# Editing a nanobody against a Herbaspirillum Cro/CI family transcription regulator

Target, the Herbaspirillum Cro/CI family regulator: MSSHSKHRMLDENIAQGGTPIHSEQGMSPCRASLGQRLKSVRLQLGISQRQFAIALGTAPNHIYQIERGRSMPGAKLLRGMRERFGIDINWLLSGDADYVATTLLERELEKLARQFRHANRSARAMLLKTASFTASASL

Starting nanobody (both chains numbered sequentially): EVKLVESGGGLVQPGGSLRLSCAASGSIIRLLDMGWYRQTPGKQRDLVADINTEGLTYYGDSVKGRFTISRDNTKNTVYLQMNSLKPEDTAVYYCYGETESNIKYWGQGTQVTVSS

The predicted pose of the binder on its target:
């Protein structure tokens, strides 16, 4: 059955004094538009729209328009998002995390990504340092 | 709580100009996207223009070339310079802001009336 993480809280940087009374919180990223999901992923990667556009070989304003829901990414752009940034295209297009591929590796990556998204900035930095250190043994 | 306060609306003749501004108060919340929508009675709000913190802009087709949006990130303030105004630009103009988590804030609106 789908994960329903009904208690997913606001990001620590934008939590106001009053949390919204969520009687039910669907998976907020899953109910966002494609553009809102892309914006969320890009911000978690820590890069600007200009940097993202350069890496994908497109105009910065094209990324802006996609994130605002005024344009759809074409197949080439979607492939670039997956290949260059590891973005889950099935989730990006559908918003449904339950359709994430089910290989053992992909499940482990999803779990790590979920923990990373909920981590504060210093914890995220530590996770990245650890991953970089351990990945050097596989090069 | 974020509060968006618009100013600069009013009555103007066709071909005239107005400058709208909108300041965000409640300064602990960062607005990534800011802009303007407009609404005539009985119709949906239409996008006029928006701008992000990087200075990337978007304009609705009916205002492109006549309106210019700009932003002062240090003041959390967005401006709309409206030139060559037409009667069809008559509407209530709403300031808009959106956070990193896509939480949306709206101003109370300011009336712009273009009448000969």
């Amino acid at each position: 059955m789908s994960s329903h993480s009904k208690h997913r809280m606001l990001d620590e940087n934008i939590a106001q004094g009053g949390t919204p009374i969520h009687s039910e919180q669907g998976m907020s990223p899953c109910r966002a538009s494609l553009g809102q999901r892309l914006k969320s992923v890009r911000l978690q990667l820590g890069i600007s729209q200009r940097q993202f556009a350069i890496a994908l070989g497109t105009a910065p304003n094209h990324i802006y328009q996609i994130e605002r829901g005024r344009s759809m990414p074409g197949a080439k752009l979607l492939r670039g998002m997956r290949e260059r940034f590891g973005i889950d295209i099935n989730w990006l297009l559908s918003g449904d995390a339950d359709y994430v591929a089910t290989t053992l590796l992909e499940r482990e990556l999803e779990k790590l990504a979920r923990q990373f998204r909920h981590a504060n900035r210093s914890a995220r930095a530590m996770l990245l340092k650890t991953a970089s250190f351990t990945a050097s043994a596989s090069l | 709580e974020v509060k968006l306060v618009e100013s600069g609306g009013g009555l103007v003749q066709p071909g005239g100009s107005l400058r709208l501004s909108c300041a965000a108060s409640g300064s602990i919340i960062r607005l990534l996207d800011m802009g303007w929508y407009r609404q005539t009675p009985g119709k949906q709000r239409d996008l006029v223009a928006d701008i992000n913190t990087e200075g990337l802009t978007y304009y609705g087709d009916s205002v492109k070339g006549r309106f210019t949006i700009s932003r002062d990130n240090t003041k959390n303030t967005v401006y709309l310079q409206m030139n060559s105004l037409k009667p069809e630009d008559t509407a209530v103009y709403y300031c808009y802001g959106e956070t990193e988590s896509n939480i949306k804030y709206w101003g109370q609106g300011t009336q712009v009336t273009v009448s000969s």

Every structure and effect described here is a computer prediction, not a measurement.

## CDR2 and the target's basic residues

Q: Binder E54 contacts target S48 and Q49 and forms a salt bridge with R50. What does E54T do?

A: Predicted affinity falls sharply, and no reliable pose emerges. Threonine probably lacks the reach and charge that suit this site.

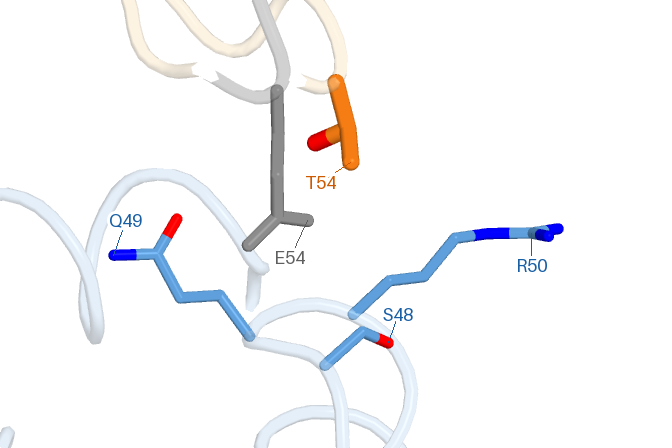
E54T beside target S48, Q49 and R50, with the old side chain gray, the new one orange and target residues blue. Dashes in these pictures mark polar contacts in a single prediction; the text goes by what most predictions agree on, which may be fewer bonds.

Q: Binder L32 touches target L43, D50 bonds with Y64, R68 and R70, and E98 pairs with R68. How does L32V+D50E+E98D fare?

A: This mutant is expected to be a stronger binder and becomes the parent, the design carrying subsequent edits. Both acids keep their salt bridges, V32 only grazes target K39, and binder D33 gains a hydrogen bond to target Y64. The resized acids may fit better, but no edit is isolated.

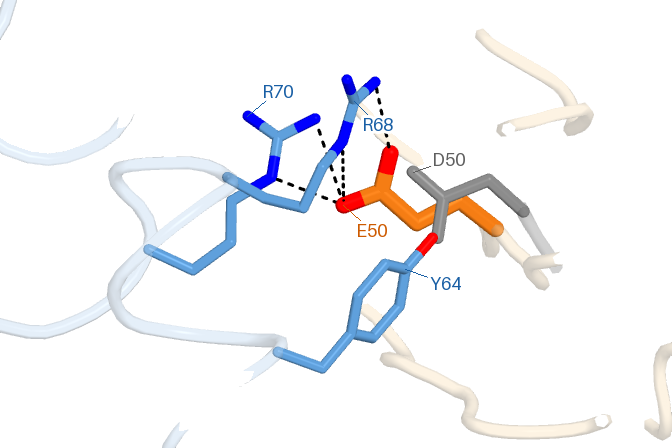
D50E with target Y64, R68 and R70.

Q: Binder Y58 rests against target Q65 and R70. What follows from Y58R?

A: The edit is predicted to be severely damaging. No dependable pose is found, plausibly because target R68 and R70 repel another arginine.

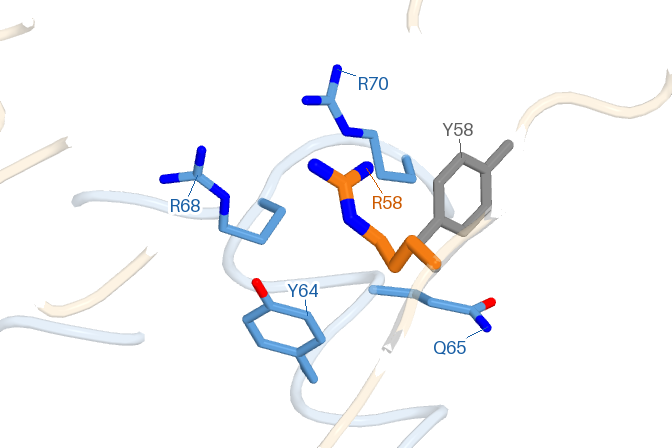
Y58R, overlaid on the parent's pose, near target Y64, Q65, R68 and R70.

## Around target Y64 and Q49

Q: Binder D33 bonds with target K39, Y64 and R68, L56 touches Q49, P60 and Y64, and Y96 brushes R68 and R70. What about D33I+L56F+Y96W?

A: Predicted affinity falls. F56 additionally reaches target R50 and N61 and W96 stays marginal, but I33 cannot form salt bridges, and binder D98 loses its own with R68. Lost charge pairing may outweigh the added packing.

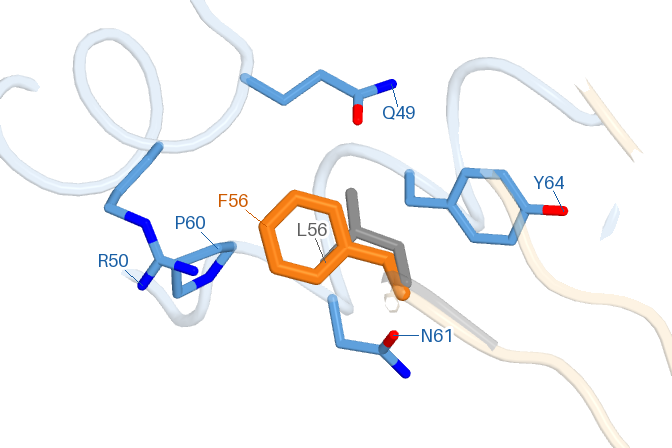
L56F in the mutant's pose, with target Q49, R50, P60, N61 and Y64.

Q: Alongside D33's bonds, binder N52 contacts target Q49 and Y64, and E54's backbone bonds to R50. How does D33N+N52R+E54L compare?

A: It is expected to be a much weaker binder, with no credible pose. Removing two acids and adding an arginine probably suits this basic surface poorly.

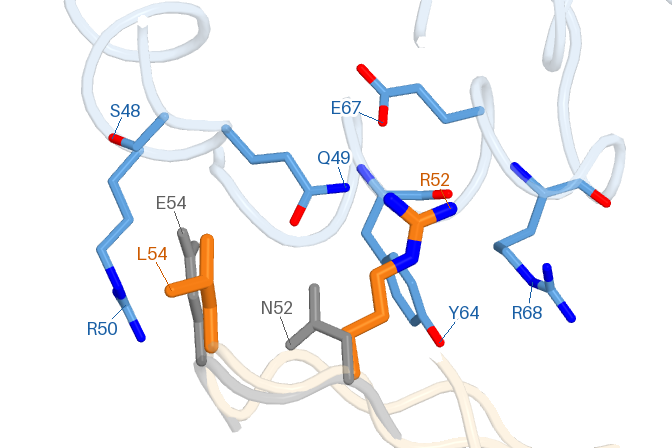
E54L and N52R, overlaid on the parent's pose, near target Q49, R50, Y64 and R68.

Q: Binder N52 hydrogen-bonds to target Q49 and lies against Y64. What does N52Q do alone?

A: The edit is predicted to be damaging. Q52 still bonds to Q49 but leaves Y64, and the binder docks differently, suggesting little room for a longer side chain.

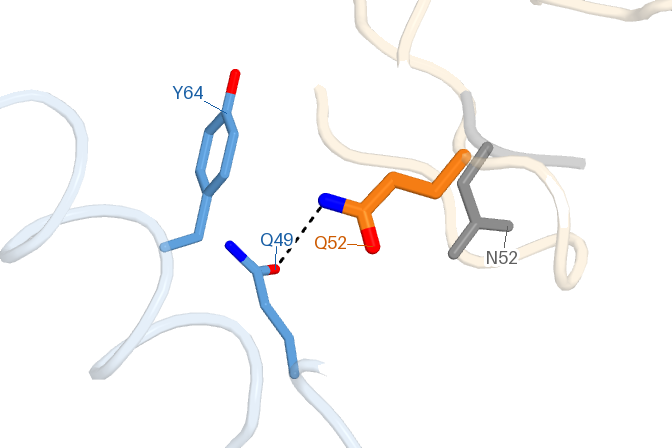
N52Q in the mutant's pose, with target Q49 and Y64.

Q: And N52S, at the same contact with target Q49 and Y64?

A: Predicted affinity rises, making this mutant the parent. S52 keeps both contacts, and the backbones of binder I51 and S52 now hydrogen-bond to Y64. The smaller side chain seems to let CDR2 settle closer.

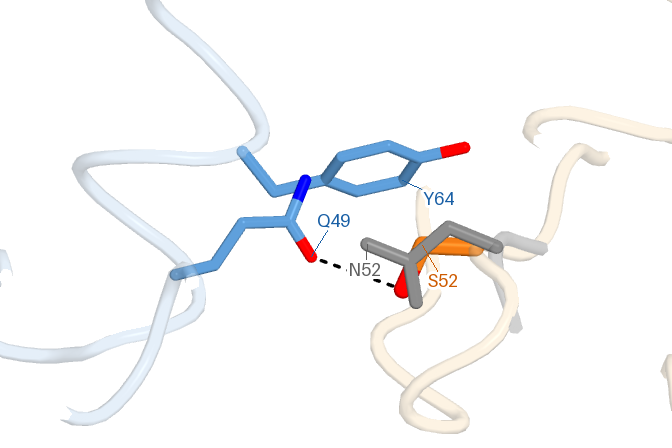
N52S in the mutant's pose, with target Q49 and Y64.

## Around target R68 and R70

Q: Binder E50 pairs with target R68 and R70, Y58 touches Q65 and R70, and D98 pairs with R68. What comes of E50D+Y58F+D98E?

A: A much weaker binder is expected. The restored acids still form salt bridges and F58 packs as tyrosine did, but the shifted pose loses hydrogen bonds from binder D33 to target Y64 and binder T99 to target K39. These changes do not clearly explain so large a drop.

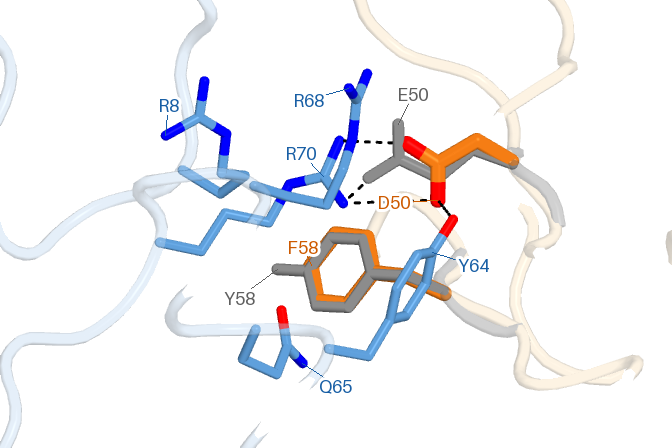
E50D and Y58F in the mutant's pose, with target Y64, Q65, R68 and R70.

Q: Binder D33 bridges target K39 and R68, while E50 bridges R68 and R70. What does D33F+E50D do?

A: Predicted affinity falls steeply, leaving no trustworthy pose. A bulky, uncharged ring between two basic residues is the likelier cause, though D50 may contribute.

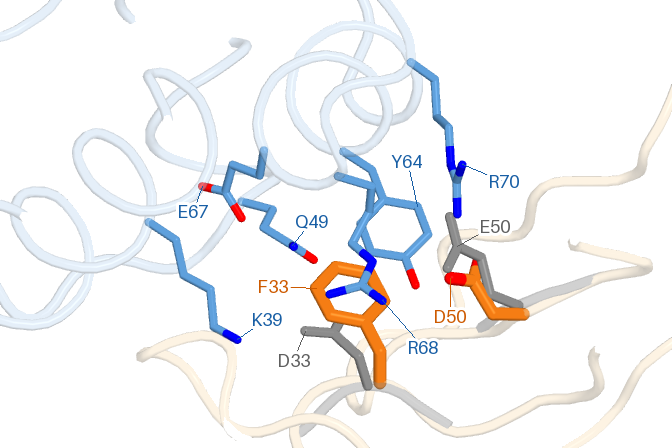
E50D and D33F, overlaid on the parent's pose, near target K39, Y64, R68 and R70.

Q: Binder I51 bonds to target Y64 through its backbone, and Y58 touches Q65 and R70. How does I51L+Y58R fare?

A: The pair is predicted to be highly damaging, and the docking is unresolved. Y58R did as much alone in an earlier parent, so little can be inferred about I51L.

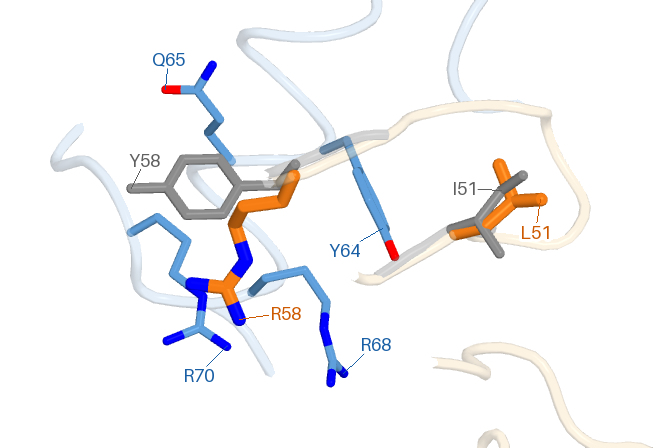
Y58R and I51L, overlaid on the parent's pose, near target Y64, Q65, R68 and R70.

Q: Binder Y58 lies on target Q65 and R70, and Y96 hydrogen-bonds to R68. What about Y58L+Y96L?

A: The combination is predicted to be advantageous and becomes the parent. L58 nestles against target Y64, Q65 and R68, while L96 hardly reaches R68. Binder D98 gains a salt bridge with target K39, and binder E50 loses one with R70. Smaller side chains may allow better seating, though neither edit can be credited alone.

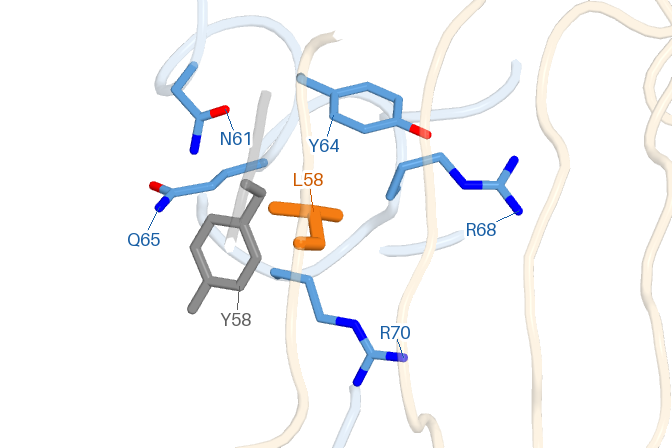
Y58L with target N61, Y64, Q65, R68 and R70.

## The CDR loops, from target K39 to P60

Q: Binder R30 has no lasting contact, D33 bonds with target K39, Y64 and R68, and L56 touches Q49, P60 and Y64. What follows from R30V+D33S+L56Y?

A: Predicted affinity drops substantially. V30 makes no steady contact either, S33 retains only the Y64 bond, and Y56 trades Q49 for N61. Binder I51 and S52 lose their hydrogen bonds, so both lost charge and a displaced CDR2 may matter.

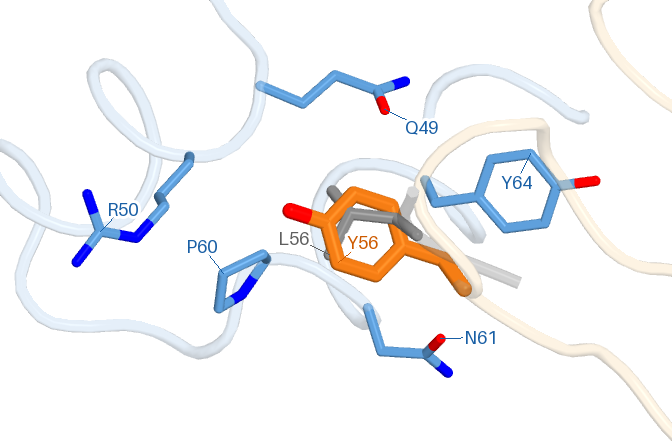
L56Y with target Q49, R50, P60, N61 and Y64.

Q: Binder S52 bonds to target Q49 and Y64, and D98 pairs with K39 and R68. How does S52T+D98S compare?

A: It is expected to be a far weaker binder, and no convincing pose appears. Serine cannot replace the salt bridges, and threonine's methyl group may crowd Y64; either could be responsible.

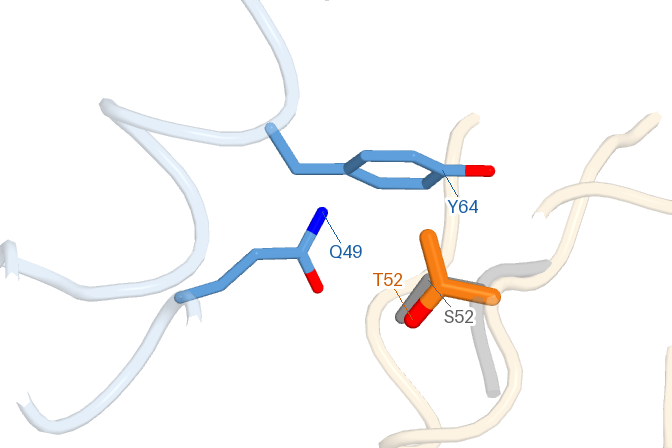
S52T, overlaid on the parent's pose, near target Q49 and Y64.

Q: Binder I29 makes no consistent target contact. What does I29V do?

A: The edit is predicted to be tolerated, with essentially no change, and the parent stays. V29 likewise sits outside the interface, which probably explains this.

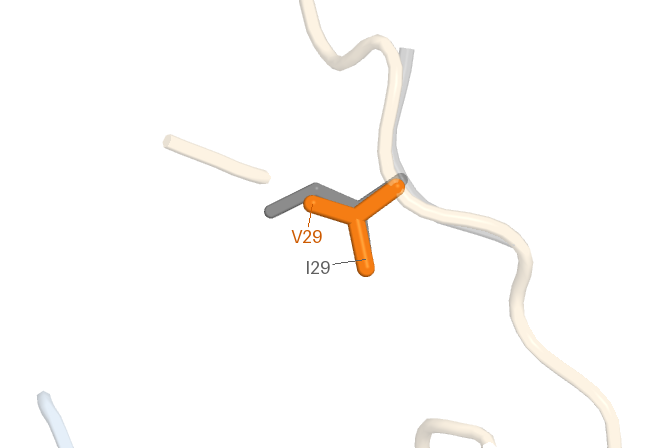
I29V in the mutant's pose, with no target residue close enough to draw.

Q: Binder D33 bridges target K39 and R68, L56 touches Q49, P60 and Y64, and N102 bonds to Q36, K39 and S40. What comes of D33N+L56F+N102D?

A: Predicted affinity falls heavily. N33 keeps only the Y64 bond, F56 spreads onto R50 and N61, and D102 swaps its hydrogen bonds for a K39 salt bridge. Binder I51 and S52 again lose their bonds, and the gains apparently cannot compensate.

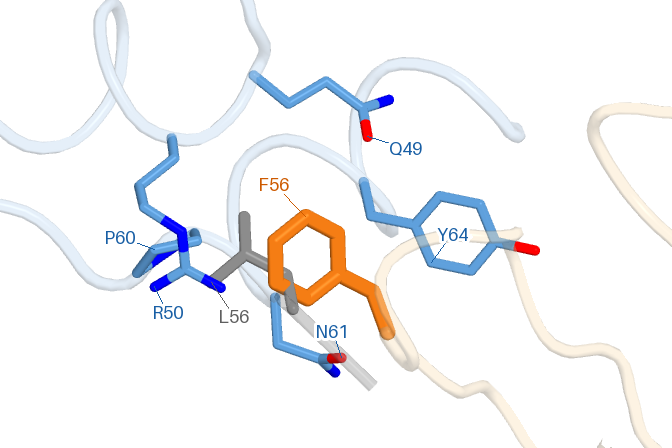
L56F with target Q49, R50, P60, N61 and Y64.

## The whole interface

The best design carries L32V+D50E+N52S+Y58L+Y96L+E98D. It is expected to be a much stronger binder than the start, although confidence in its modelled interface is moderate.

Final sequence: EVKLVESGGGLVQPGGSLRLSCAASGSIIRLVDMGWYRQTPGKQRDLVAEISTEGLTLYGDSVKGRFTISRDNTKNTVYLQMNSLKPEDTAVYYCLGDTESNIKYWGQGTQVTVSS

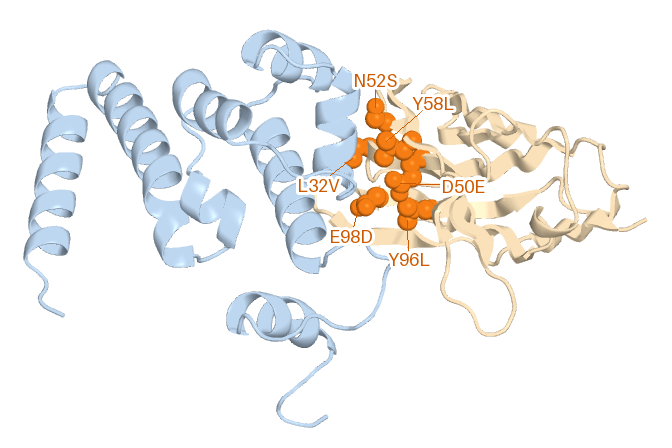
The final complex, with the target pale blue, the binder pale orange and side chains differing from the start as orange spheres.

The predictions favor acids facing target K39 and R68, supplied by binder D33, E50 and D98. Around target Q49 and Y64, they favor a close-fitting CDR2, with small, polar S52, glutamate at 54 and leucines at 56 and 58. Binder N102 adds hydrogen bonds to target Q36, K39 and S40.

They argue against arginine at binder position 58, glutamine at 52 and threonine at 54. Removing the charge at 33 or 98, or placing an aromatic ring at 56, also appears unfavorable, though those edits occur only in combinations.